# Fitting a minibinder to an AdoMet activation domain

A tyrosine flanked by glycine and proline offers its aromatic ring from a loop of the target, a bacterial AdoMet activation domain-containing protein. Around it lie further loops and helices carrying both kinds of charge. The structures and binding changes described here all come from computation, and none is confirmed by experiment.

Target: MKPNNPGITVFNNIPLETLREFIDWTPFFMSWELRGKYPAIFNDTTVGAEALRIFDDANVILDKIIHDNSLAAKAVCGIFPANRVGDDDVELHCDSGQVMLYFLRQQSQKSPGTPNLCLADFIAPKEYGEDYIGAFAVTAGIGLEHIVRVFEADHDDYSAIMAKAIADRLAEAAAEWLHFKVRTELWGYATTETLNNQGLIDEEYQGIRPAPGYPACPDHTEKKTLFALLDVENNAGIWLTENYAMYPAAAVSGWYFAHPQSKYFPIGKIGRDQVKDYARRKGMSIEEVERWLSPNLGYEV

Starting 80-residue binder: MKFTQEEYLESLEEDFKIALENPEGRREAFELLEMAIEYLKLGYFEDKDDLIKYLKEIFKSVGYSDDAFEAYESYLKELK

## The N-terminus and the loop before helix 2

The first design makes the edit M1S, at a methionine that only grazes the target's Q109. The M1S variant is predicted to bind better, and it becomes the best design so far. Serine grazes Q109 too, while the binder's E31 picks up the target's F265 and its E34 loses a salt bridge to K263. These contacts do not explain the gain.

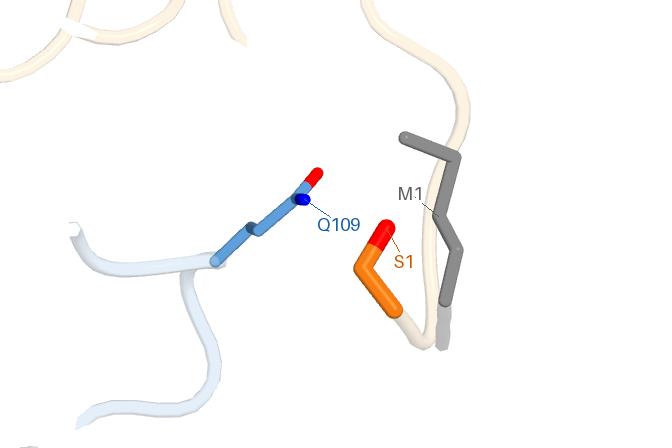
M1S beside the target's Q109, with the old side chain gray, the new one orange and target residues blue. Each close-up shows one of several predicted models, with close polar atoms joined by dashes; the text follows the consensus of the predictions, so the two can differ.

S1G+E24N changes that serine and a loop glutamate, which pairs with the target's R169 but also lies against the like-charged E172. Against the best design so far, it loses on predicted binding and is dropped. G1 has no steady contact, and N24 hydrogen-bonds to both R169 and E172. Either edit could be responsible.

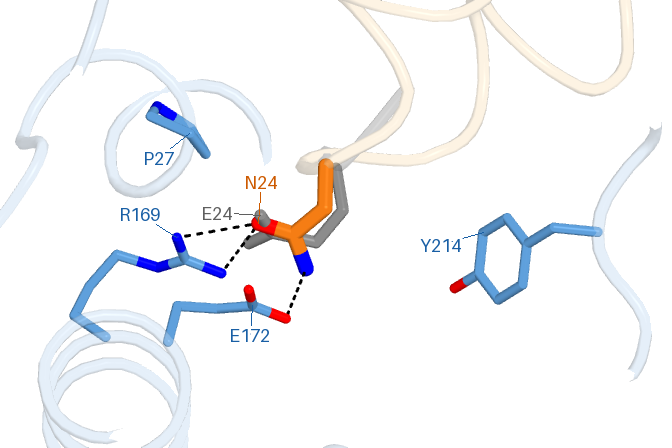
E24N with the target's P27, R169, E172 and Y214.

## Along helix 2

E28Q+Y64F alters a helix 2 glutamate resting on the target's P215 and a loop tyrosine resting on its R35. With these edits in place, the binder is expected to bind worse, and neither is kept. The variant has no reliable modelled placement. The missing charge or the missing hydroxyl may matter, but there are no contacts to judge by.

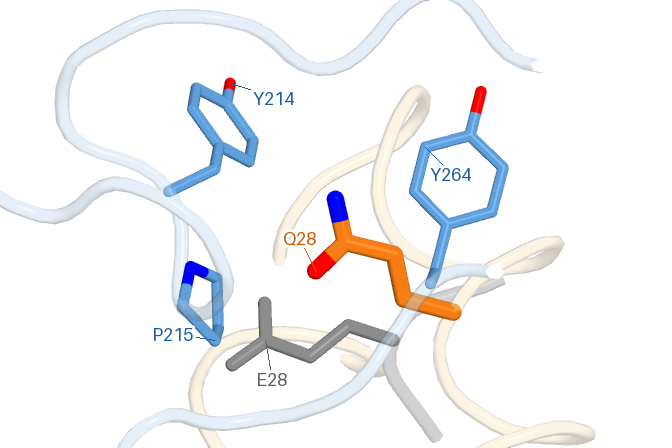
E28Q with the target's Y214, P215 and Y264.

P23E+E38K replaces a proline lying against the target's M30 and a glutamate that packs on K110 and hydrogen-bonds to S111, including its backbone. Predicted affinity falls sharply, so the pair is discarded. Again the complex cannot be modelled with confidence. Lysine cannot accept hydrogen bonds as glutamate does and would bring positive charge near K110, though losing proline could also loosen the binder's loop.

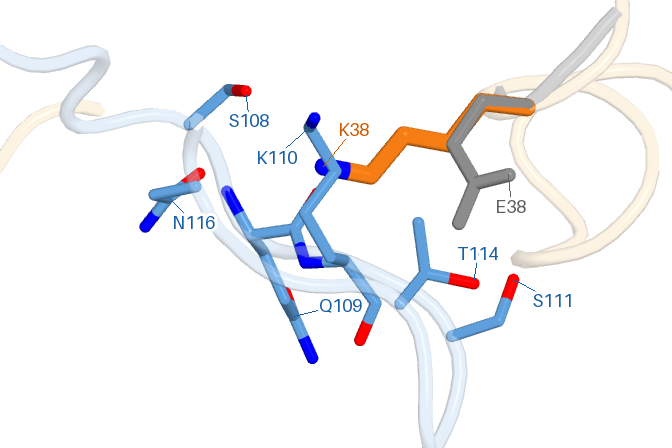
E38K, laid onto the earlier design's pose, with the target's loop from S108 to S111 and T114.

In E34D+L42V+A71E, only the leucine starts with a steady contact, on the target's Q109. Versus the best design so far, this variant is predicted to bind better, and all three edits carry forward. V42 packs along Q109, K110 and S111, and E71 in helix 4 forms a salt bridge with the target's K37. D34 stays out of contact. A closer fit of the short branched side chain and the new charge pair are both plausible contributors.

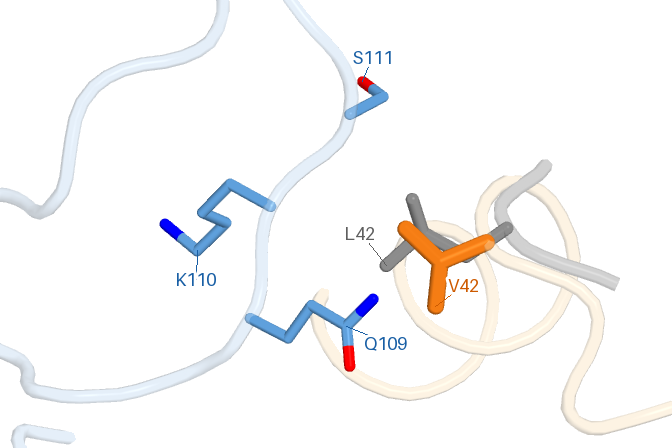
L42V with the target's Q109, K110 and S111.

E31G+I37F changes a glutamate packed on the target's Y264 and F265, and an isoleucine with no steady target contact. This variant is expected to bind better and is the new best design so far. G31 merely brushes Y264 and P266, and F37 stays off the target. Elsewhere, the binder's K2, F3 and S11 gain contacts with D273, G271 and G268 respectively, while its R27 loses a salt bridge to E203. Removing a side chain may let the binder settle differently, although F37 could act through the fold.

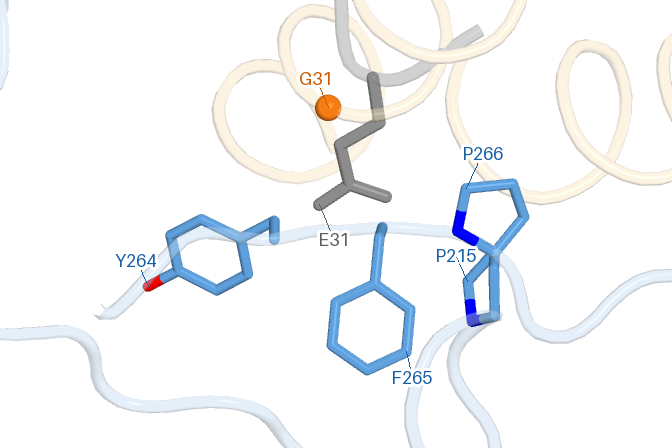
E31G with the target's P215, Y264, F265 and P266.

## The N-terminal segment and other contact points

K2Y+F3Q replaces a lysine that packs on the target's Q107 and pairs with D273, and a phenylalanine lying across K269, I270, G271 and G298. Against the best design so far, it loses on computed binding by a wide margin and is set aside. Neither new residue holds a steady contact. Glycines leave backbone exposed for a flat ring to cover, a job that polar glutamine probably does poorly. The salt bridge disappears too, so the cost cannot be divided between the edits.

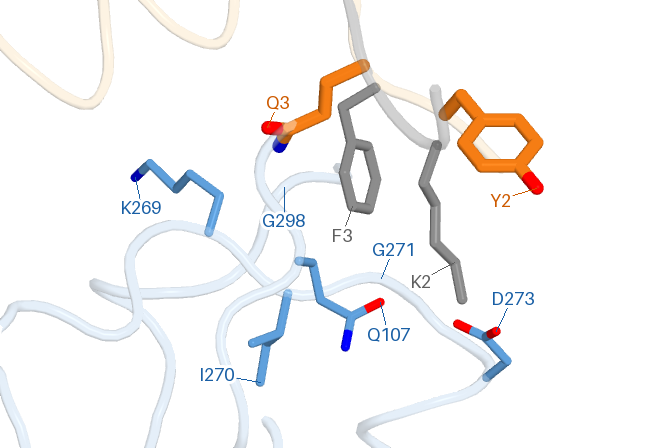
K2Y+F3Q with the target's Q107, K269, I270, G271, D273 and G298.

F3L+D15H changes the same phenylalanine and a helix 1 aspartate resting on the target's P215. With these in place, the binder is predicted to bind much worse, and neither edit stays. The binder shifts on the target: L3 retains K269 and G298 but loses I270 and G271, H15 only skims P295 and N296, and K2 parts from D273. Hydrophobicity alone may not be enough at position 3, though the bulkier histidine could also drive the shift.

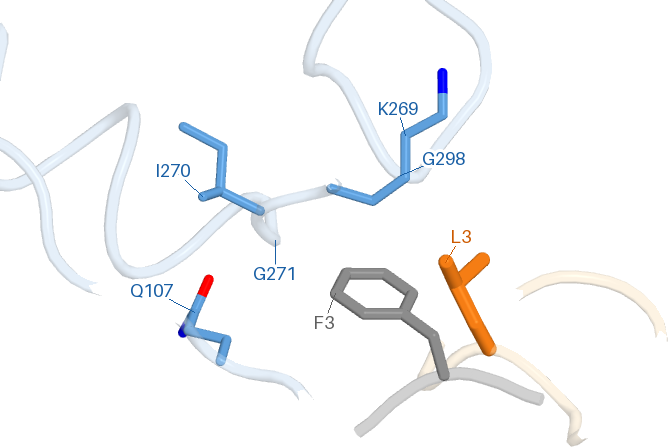
F3L with the target's Q107, K269, I270, G271 and G298.

E7D+E24N+E38F edits three glutamates. E7 grazes the target's K269 and G298, E24 sits by R169 and E172, and E38 packs on K110 and T114 while hydrogen-bonding to S111. Predicted affinity is greatly reduced, and the design is dropped. No dependable bound structure emerges. Like lysine before it, phenylalanine cannot reproduce E38's hydrogen bonds, which is a possible cause, but N24 has also appeared in a losing design.

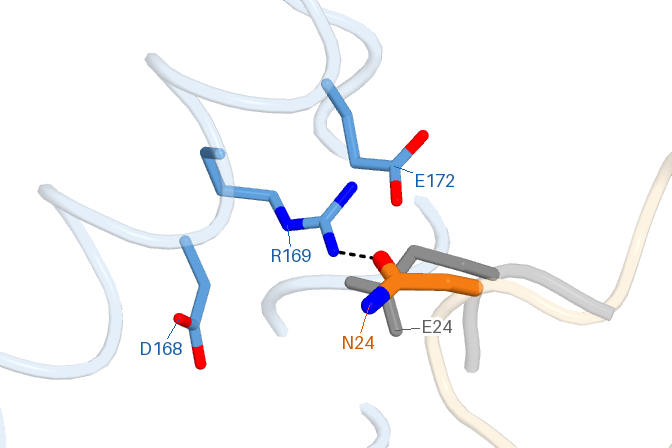
E24N with the target's D168, R169 and E172.

F3K+E28R changes the ring on the target's K269 patch and a glutamate now packed on its Y214 and Y264. Versus the best design so far, it is predicted to bind far worse and is not kept. Its position on the target is uncertain. K3 would put a positive charge beside K269, and R28 reverses a charge in the middle of the interface. Either could be disruptive.

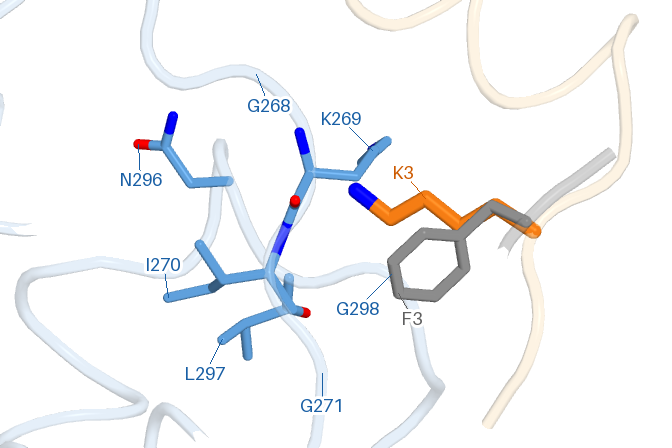
F3K, laid onto the earlier design's pose, with the target's G268 to G271 and N296 to G298.

## Helix 1 and the loop that follows

I18F+E24S changes an isoleucine with no steady target contact and the glutamate beside the target's R169 and E172. The variant is predicted to bind better, and both edits carry forward. F18 packs on Y214 and P215, natural partners for an aromatic ring. S24 gives up the R169 salt bridge and hydrogen-bonds to E172, replacing a like-charge encounter. That bridge therefore looks dispensable. Asparagine also removed the charge here without a winning result, so charge relief is an uncertain explanation.

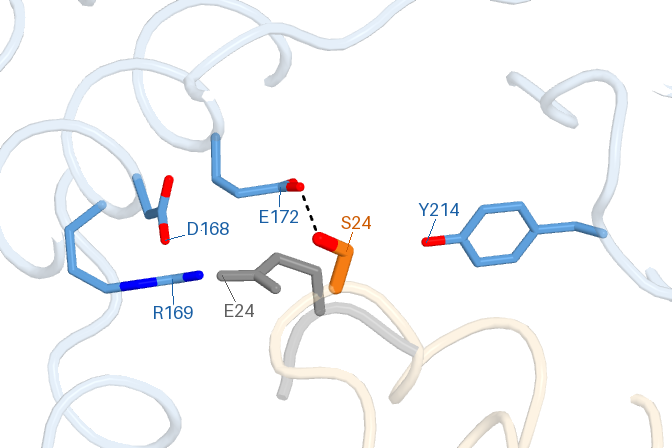
E24S with the target's D168, R169, E172 and Y214.

D15E lengthens the aspartate on the target's P215 by one carbon. Against the best design so far, it loses on modelled binding, so aspartate stays. E15 only brushes P215, P266 and G268, and the binder's F18 comes away from Y214 and P215. Since the charge is unchanged, the extra length probably disturbs the neighbouring packing.

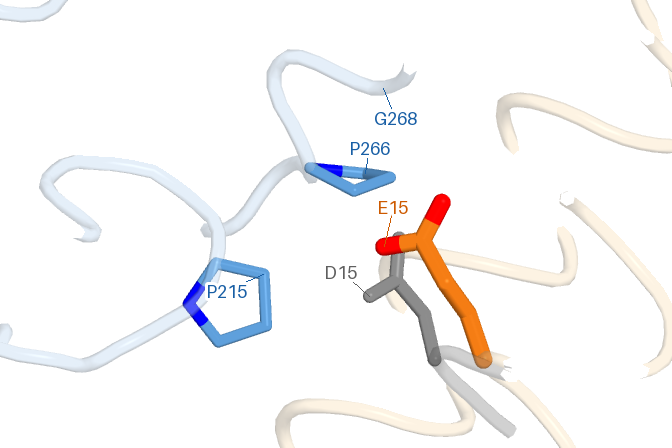
D15E with the target's P215, P266 and G268.

F18V replaces the ring on the target's Y214 and P215. With valine in place, the binder is expected to bind worse, and phenylalanine is retained. V18 makes no steady contact, and the binder's R26 loses a hydrogen bond to the backbone of the target's I201. This single edit supports a contribution from F18 itself: valine, like the original isoleucine, seems too short to reach.

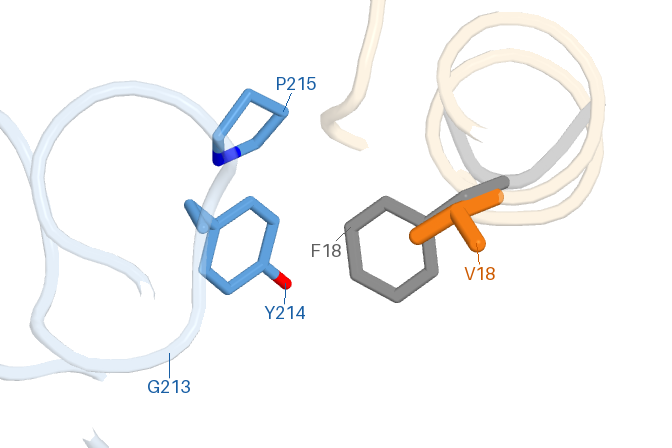
F18V with the target's G213, Y214 and P215.

S11Q+N22D changes a serine packed on the target's K269 and a loop asparagine hydrogen-bonded to Y214. Predicted affinity improves, and both edits are kept. Q11 packs on G268 and K269 and reaches the backbone of P295 with a hydrogen bond. D22 keeps the bond to Y214 and now packs against it too. Glutamine's reach and aspartate's strength as a hydrogen-bond acceptor may both help.

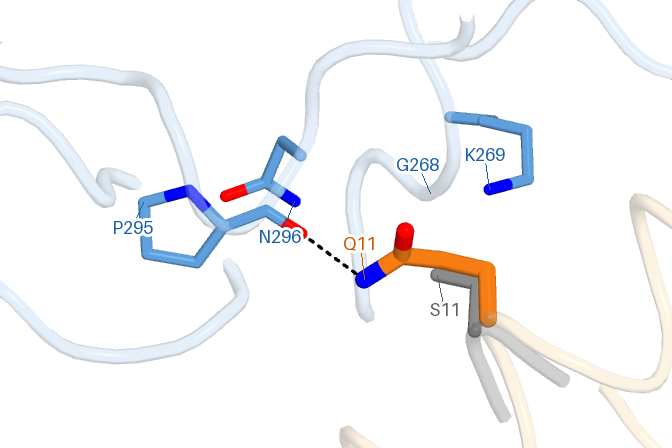
S11Q with the target's G268, K269, P295 and N296.

## The whole interface

This last design is the best overall, with a confidently modelled interface and far better predicted binding than the start. It carries M1S+S11Q+I18F+N22D+E24S+E31G+E34D+I37F+L42V+A71E.

Final binder: SKFTQEEYLEQLEEDFKFALEDPSGRREAFGLLDMAFEYLKVGYFEDKDDLIKYLKEIFKSVGYSDDAFEEYESYLKELK

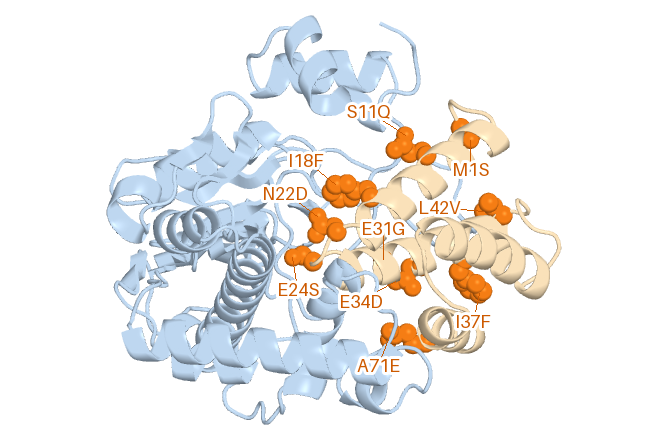
The final complex, with the target pale blue, the binder pale orange and side chains that differ from the start as orange spheres.

The predictions favor aromatic rings at two binder positions: F18 on the target's Y214 and P215, and F3 across K269, I270, G271 and G298. They favor short aspartate over glutamate at 15. These preferences are clearest at 18 and 15, where single edits test them.

With less certainty, they favor hydrogen-bonding side chains at 11, 22, 24 and 38, facing the target's P295 backbone, Y214, E172 and S111 respectively. The preferred design also keeps E28 against Y214 and Y264, has glycine at 31, and places a compact valine at 42 along Q109 to S111. Its K2 and E71 supply opposite charges for the target's D273 and K37.

The predictions argue against shrinking F18 or lengthening D15. Replacing F3, E28 or E38 is also best avoided, since every design that does so is predicted to bind worse, although each carries other edits as well.